# Fitting a nanobody to a Campylobacter DUF5334 protein

The target is a DUF5334 family protein from *Campylobacter fetus*. The site lies mostly on beta strands, where glutamates sit among tyrosines, arginines and an isoleucine.

Target sequence: MNRIIFFIIFISINIYAWGGYDYNSGSYIEIEKGNLVRSGRDIEIYDYENKSHRQVEVQSVRSLGGGKTEVEIYDHDSGEYRILEMQR

Starting nanobody: QVQLQESGGGLVQAGGSLRLSCAASGSIFRVKIMGWYRQAPGKQRELLASILSGGNPRYADSVKDRFTISRDNAKNTVYLQINSLKPEDTAVYYCNSIIRDRSDNLGNYWGQGTQVTVSS

The two are predicted to dock like this:
Amino acid sequence: MNRIIFFIIFISINIYAWGGYDYNSGSYIEIEKGNLVRSGRDIEIYDYENKSHRQVEVQSVRSLGGGKTEVEIYDHDSGEYRILEMQR
Amino acid sequence: QVQLQESGGGLVQAGGSLRLSCAASGSIFRVKIMGWYRQAPGKQRELLASILSGGNPRYADSVKDRFTISRDNAKNTVYLQINSLKPEDTAVYYCNSIIRDRSDNLGNYWGQGTQVTVSS
Repeated sequence: MNRIIFFIIFISINIYAWGGYDYNSGSYIEIEKGNLVRSGRDIEIYDYENKSHRQVEVQSVRSLGGGKTEVEIYDHDSGEYRILEMQR
Repeated sequence: QVQLQESGGGLVQAGGSLRLSCAASGSIFRVKIMGWYRQAPGKQRELLASILSGGNPRYADSVKDRFTISRDNAKNTVYLQINSLKPEDTAVYYCNSIIRDRSDNLGNYWGQGTQVTVSS
């Protein structure tokens, strides 16, 4: 029972966990599967510090190498530009 | 080893204008976001304006008719033109920036603030 739950959780984390860091707030965030992270797209992120989803518009996406991706966003909820660094 | 320094504050009569500057210095690879906030005594800090390295300024609704943000990327400097000043604009104005340093680290930096006082 517990091993099946652990295996399912592990698979789900690998499939759905695109985690990163919001340098403006210092919060860890996640971008769920189903969001197209591309300039001009609105996406939803989960913000662990505020324990809430945020609606954001992607301004730019840049690969940094080493599995890192820099994402500039506009946060519709706060009115701020933010820098995310995502890690695979 | 990155620092932000605001300048351009002071005492001004209502209806007047000021131009604030914020220069970033130190071990800078690239300044990503620059923005302006203010805080009046007894109030929370509020966002006024921000701008990306490529442009695209954004403004709080309360100031968008009177304030203009711009930046000079060659000087790592952001400006805030504040026009038609009102006594309610009296506050300490802070510069904020997200900067990638030469060690390839992103950081969130704040200046010390510059006082703007608007007399009636």

Residues are numbered sequentially along each chain, without an antibody scheme. The nanobody meets the target through its binding loops, CDR1, CDR2 and CDR3, and part of its framework. Each design makes substitutions in the template, the best nanobody so far. All structures are models, and the effects on binding are computed from them rather than measured.

## 1. Ile51 to Leu, Asn56 to Gly, Arg58 to Phe

Do these CDR2 substitutions raise predicted binding? They don't; they lower it sharply. In the template, Ile51 grazes the target's Tyr81, Asn56 and Arg58 hydrogen-bond to it, and Arg58 forms a salt bridge with Glu57. The variant cannot be placed reliably. Losing arginine's polar contacts or loosening the loop with glycine could contribute.

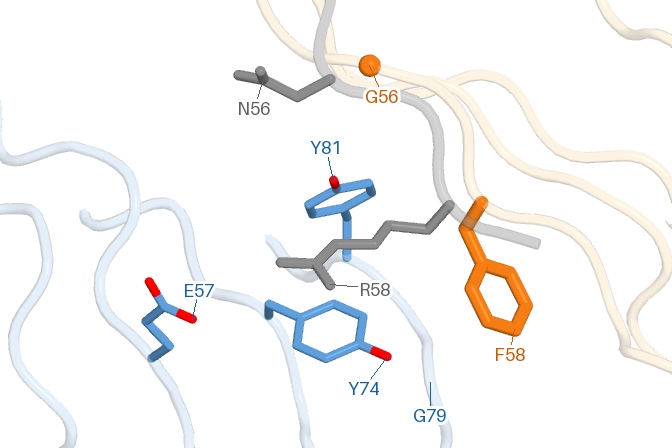
Arg58 to Phe and Asn56 to Gly (old side chains gray, new orange), with target Glu57, Tyr74, Gly79 and Tyr81 in blue. The close-ups each come from a single predicted structure, whose polar contacts are dashed; only those that persist from model to model count as bonds in the text.

## 2. Ile33 to Tyr

Does tyrosine at this CDR1 position enhance predicted binding? No, it greatly reduces it. Ile33 rests against the target's Tyr81, Arg82 and Ile83, whereas the variant has no dependable pose. The rigid ring is probably too bulky here.

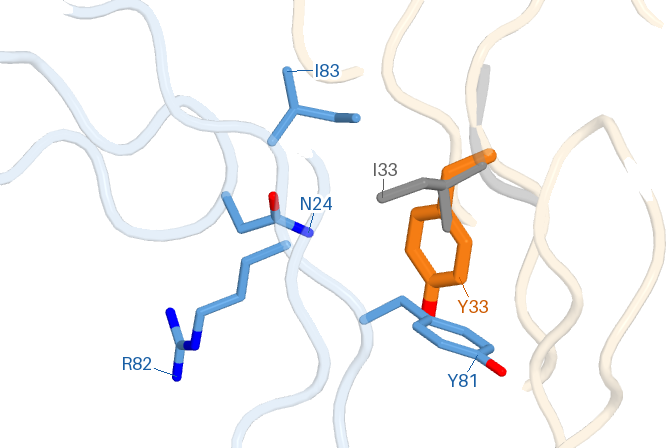
Ile33 to Tyr, laid onto the template's pose, with target Tyr81, Arg82 and Ile83.

## 3. Leu106 to Ala

Keep or cut this alanine in CDR3? Cut; predicted binding worsens. Leu106 leans on the target's loop residue Tyr23. Alanine may be too short to reach it, though the variant's placement is uncertain.

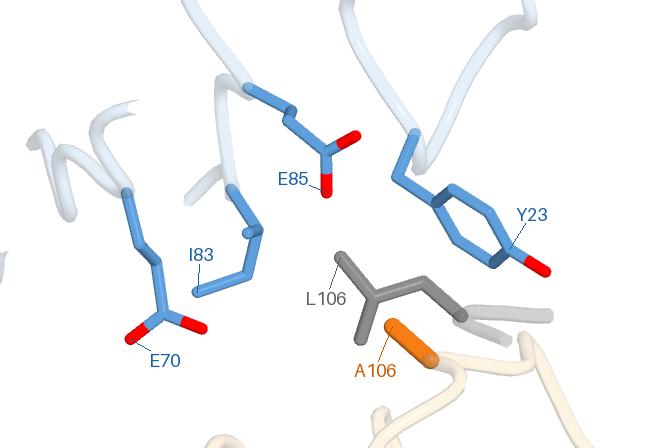
Leu106 to Ala, with target Tyr23, Ile83 and Glu85.

## 4. Leu52 to Trp

Does tryptophan raise modelled binding? It doesn't; it lowers it steeply. Leu52, in CDR2, lies against the target's Gln59 and Tyr81. No convincing arrangement emerges with tryptophan, suggesting too little room for its double ring.

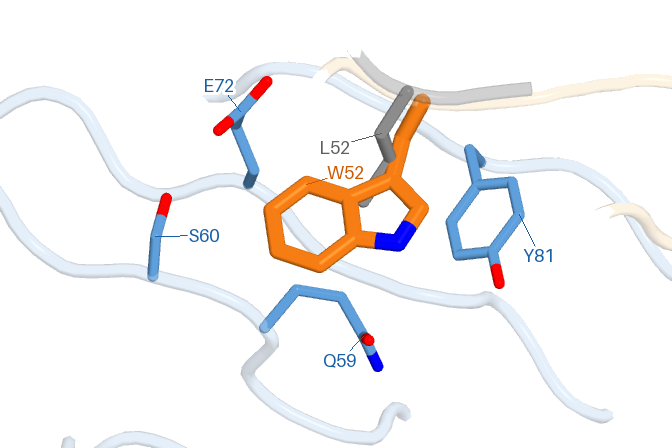
Leu52 to Trp, with target Gln59, Glu72 and Tyr81.

## 5. Arg58 to Lys

Does lysine enhance predicted binding? Yes, and this design becomes the template. Lys58 still lies against the target's Tyr74 and Tyr81, but gives up arginine's salt bridge to Glu57 and hydrogen bond to Tyr81. Those bonds appear dispensable, although the contacts don't explain the gain.

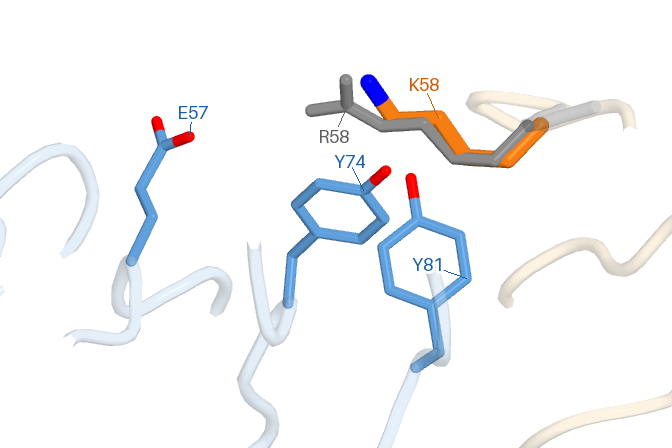
Arg58 to Lys, with target Glu57, Tyr74 and Tyr81.

## 6. Leu52 to Pro

Is proline one to keep? No, cut it; computed binding worsens. Pro52 holds on to the target's Tyr81 but loses Gln59, and the nanobody's Lys32 loses its salt bridge to Glu72. Proline's constrained backbone may distort CDR2.

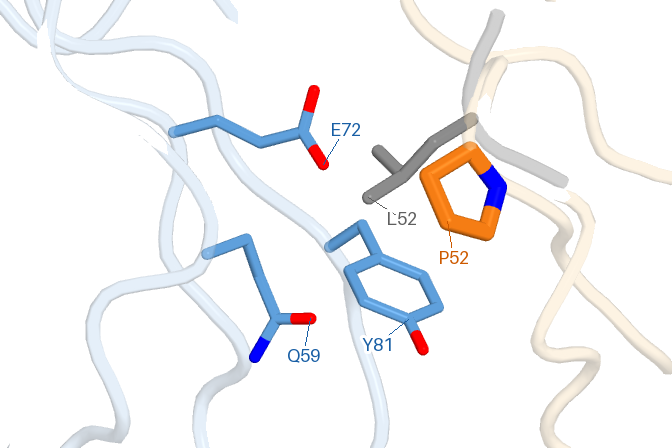
Leu52 to Pro, with target Gln59, Glu72 and Tyr81.

## 7. Ile33 to Met

Does methionine raise predicted binding? It doesn't; the result is about level, so Ile33 stays. Of isoleucine's target partners, Met33 retains only Ile83, while the nanobody's Lys32 gains packing against Glu70. A flexible hydrophobic chain seems acceptable where tyrosine is not.

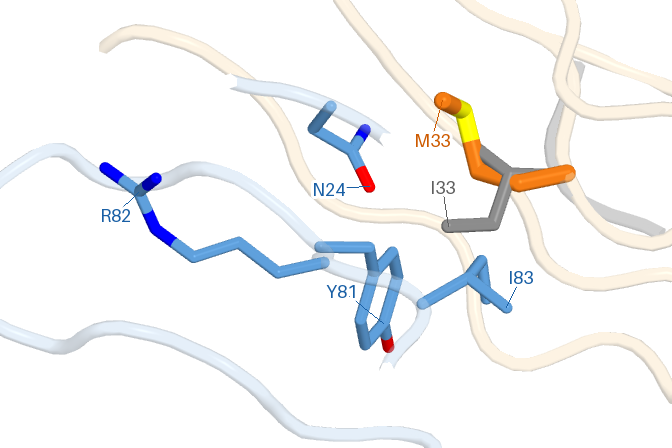
Ile33 to Met, with target Tyr81, Arg82 and Ile83.

## 8. Leu106 to Asn

Does asparagine enhance modelled binding? No, it reduces it. Asn106 still touches the target's Tyr23 and adds a hydrogen bond to Glu70. However, the nanobody's Lys32 and Arg100 lose their respective salt bridges to Glu72 and Glu85, which may outweigh the new bond.

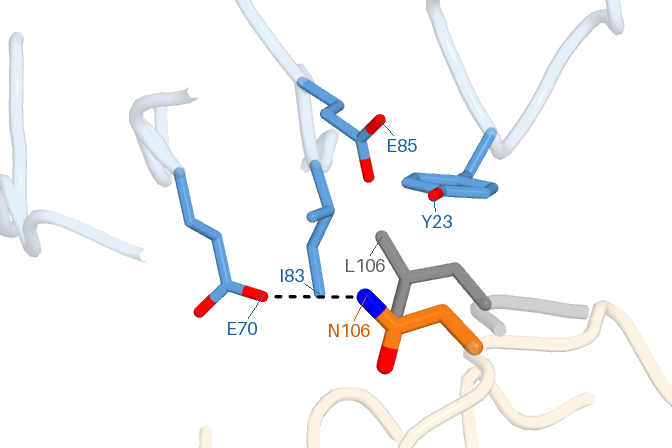
Leu106 to Asn, with target Tyr23, Glu70 and Glu85.

## 9. Arg100 to Leu

Keep or cut this leucine in CDR3? Cut; binding is predicted to weaken. Arg100 pairs with the target's Glu70 and Glu85, while leucine finds no lasting partner. Elsewhere in the nanobody, Leu47 gains contact with Gly79 and Lys32 loses its bridge to Glu72. The acidic patch apparently favors a positive charge at position 100.

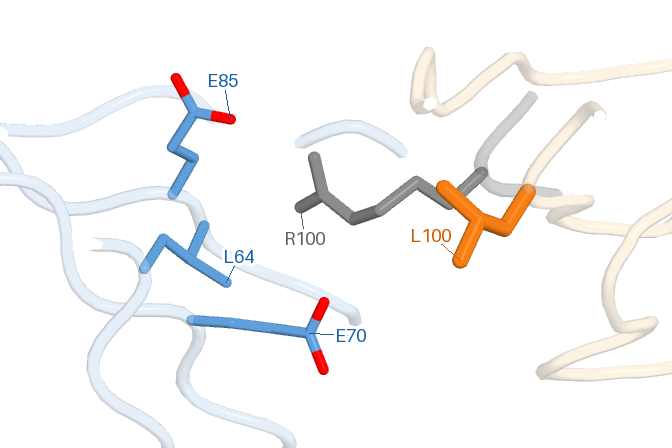
Arg100 to Leu, with target Leu64, Glu70 and Glu85.

## 10. Ile33 to Leu, Leu52 to Asn, Asn56 to Ser

Does this combination raise computed binding? It doesn't; little changes, and the template stays. Leu33 keeps isoleucine's target contacts and adds Glu72, Asn52 trades Gln59 for a hydrogen bond to Glu72, and Ser56 preserves the backbone bond to Tyr81. The nanobody's Leu106 reaches Ile83, but its Lys32 no longer bridges to Glu72. Gains and losses may cancel.

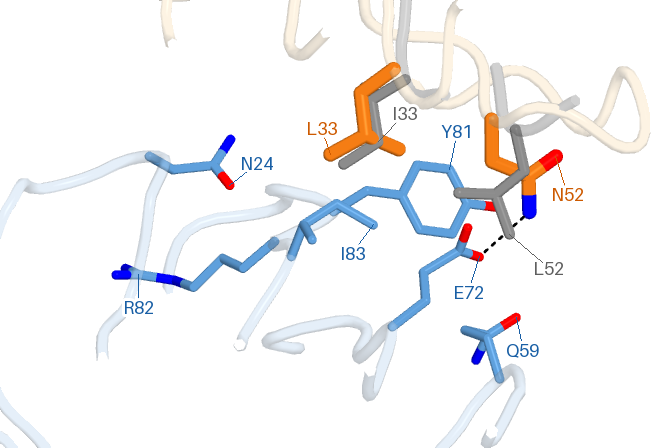
Ile33 to Leu and Leu52 to Asn, with target Gln59, Glu72, Tyr81 and Ile83.

## 11. Lys58 to Leu

Does leucine here enhance predicted binding? No, it reduces it. Leu58 touches the target's Tyr74 and Tyr81, as lysine does, and adds Glu80. Yet the nanobody's Asn56 loses its backbone hydrogen bond to Tyr81, and its Arg30 nears the target's similarly charged Arg62. These shifts may cost more than the packing earns.

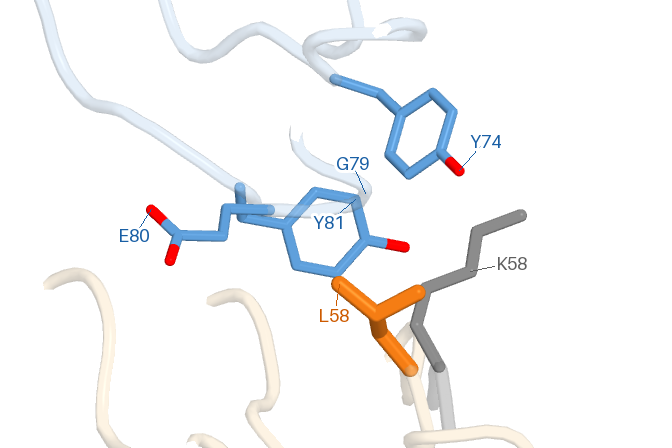
Lys58 to Leu, with target Tyr74, Glu80 and Tyr81.

## 12. Ile51 to Pro

Should this proline stay or go? Go; modelled binding is much worse. Ile51 only brushes the target's Tyr81, yet the variant has no reliable pose. Its role is probably structural, supporting CDR2 in a way that proline, lacking a backbone amide hydrogen, cannot.

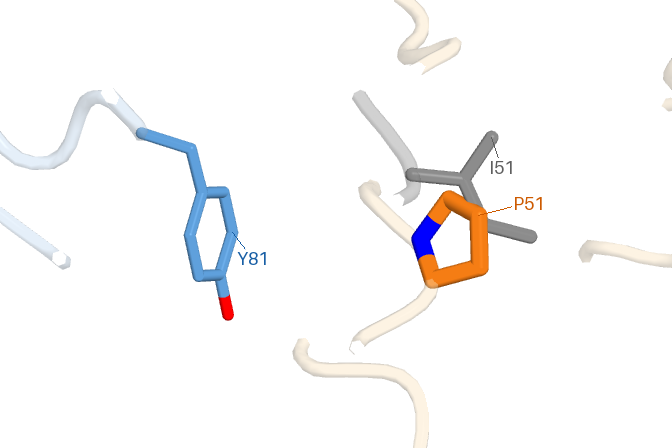
Ile51 to Pro, with target Tyr81.

## 13. Leu52 to Thr

Does threonine raise predicted binding? It doesn't; it lowers it. Thr52 stays on the target's Tyr81 and exchanges Gln59 for Glu72, which loses its bridge to the nanobody's Lys32. Similar shifts accompany a level result in design 10, so they don't fully explain this drop.

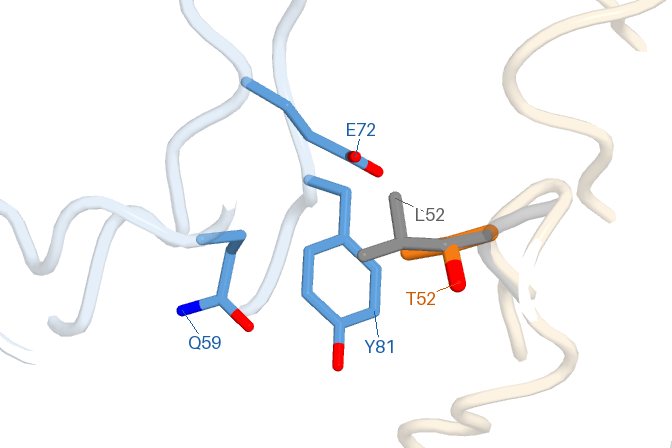
Leu52 to Thr, with target Gln59, Glu72 and Tyr81.

## 14. Leu52 to Ala, Leu106 to Ile, Asn108 to Glu

Do these substitutions enhance computed binding? No, they reduce it heavily. Ala52 keeps leucine's partners, and Ile106 adds the target's Ile83 and a backbone bond to Tyr23. But where Asn108 hydrogen-bonds to the backbone of both Tyr23 and Asn24, Glu108 bonds only to Tyr23. Packing elsewhere on the target's Asn24, Glu80 and Arg82 is also lost. Extra negative charge may suit this acidic site poorly, though no substitution is isolated.

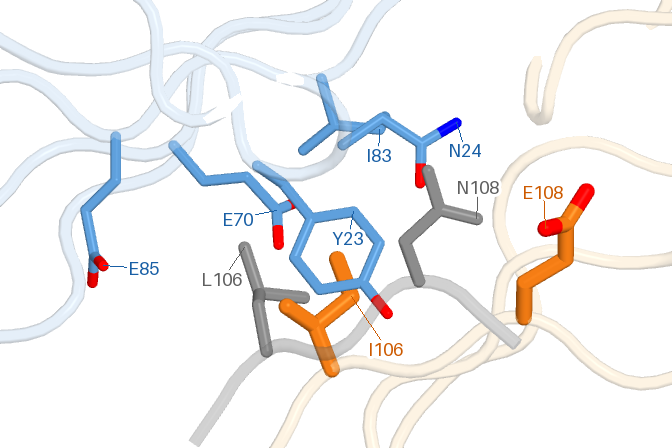
Leu106 to Ile and Asn108 to Glu, with target Tyr23, Asn24 and Ile83.

## 15. Lys32 to Phe, Ile98 to Pro, Leu106 to Glu

Keep or cut this set? Cut; predicted binding falls sharply. In the template, Lys32 bridges to the target's Glu70 and Glu72, Ile98 covers Asn24 and Ile83, and Leu106 meets Tyr23. The variant cannot be positioned with confidence. Bulk, backbone strain and charge repulsion are all possible causes.

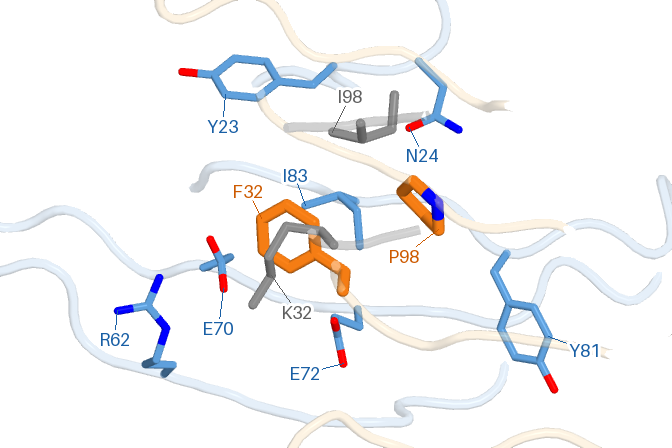
Lys32 to Phe and Ile98 to Pro, with target Asn24, Glu70, Glu72 and Ile83.

## 16. Lys32 to Leu

Does this CDR1 leucine raise predicted binding? It does, and it joins the template. Leu32 gives up lysine's salt bridges but nestles against the target's Glu70 and Ile83, with no charge to repel Arg62. The nanobody's Arg30 now bridges to Glu70, though it sits against Arg62 itself. Hydrophobic packing plus a replacement salt bridge seems the better bargain.

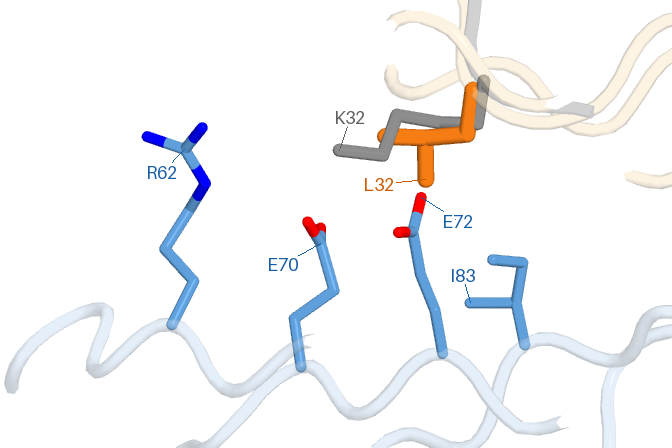
Lys32 to Leu, with target Arg62, Glu70, Glu72 and Ile83.

## 17. Phe29 to Asn, Leu52 to Ser, Gly54 to Glu

Does this combination enhance modelled binding? Yes, and all three substitutions are kept. Position 29 makes no stable contact either way, Ser52 keeps the target's Tyr81 but drops Gln59, and Glu54 newly skims Gln59 and Ser60. The benefit may be indirect, since the nanobody's Ser53 now hydrogen-bonds to the target's Glu72 and its Ile33 presses against that glutamate too. No single substitution can take the credit.

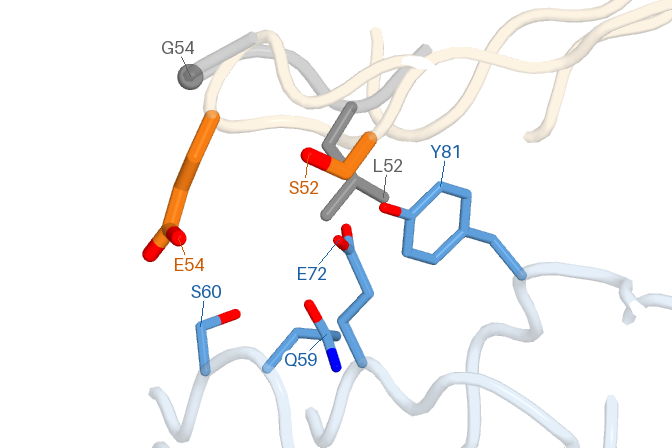
Leu52 to Ser and Gly54 to Glu, with target Gln59, Ser60, Glu72 and Tyr81.

## What this target wants from a binder

Design 17 is the best overall and is predicted to bind far better than the start. It carries Phe29 to Asn, Lys32 to Leu, Leu52 to Ser, Gly54 to Glu and Arg58 to Lys.

Final nanobody: QVQLQESGGGLVQAGGSLRLSCAASGSINRVLIMGWYRQAPGKQRELLASISSEGNPKYADSVKDRFTISRDNAKNTVYLQINSLKPEDTAVYYCNSIIRDRSDNLGNYWGQGTQVTVSS

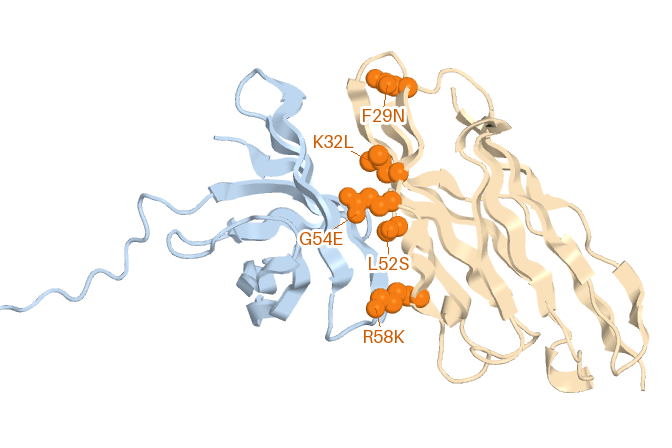
The final complex, with the target pale blue, the nanobody pale orange and side chains that differ from the start as orange spheres.

The predictions favor medium-sized hydrophobic side chains at nanobody positions 32, 33 and 106, which join Ile98 in covering the target's Tyr23, Tyr81 and Ile83. They also favor lysine at 58, against the target's Tyr74 and Tyr81, and arginine at 100, facing Glu70 and Glu85.

Polar contacts complete the best model. The nanobody's Arg30 and Asp104 bridge to the target's Glu70 and Lys68, while its Ser53, Asn56 and Asn108 hydrogen-bond to Glu72, Tyr81 and the Tyr23 loop, respectively. Serine suits position 52 in combination, but is untested alone.

The predictions argue against large rings at 33 or 52, proline at 51 or 52, threonine at 52, leucine at 58 or 100, and a tiny or polar side chain at 106. They also favor judging the interface as a whole: a substitution can add a contact and still lose ground, or give up a salt bridge and come out ahead.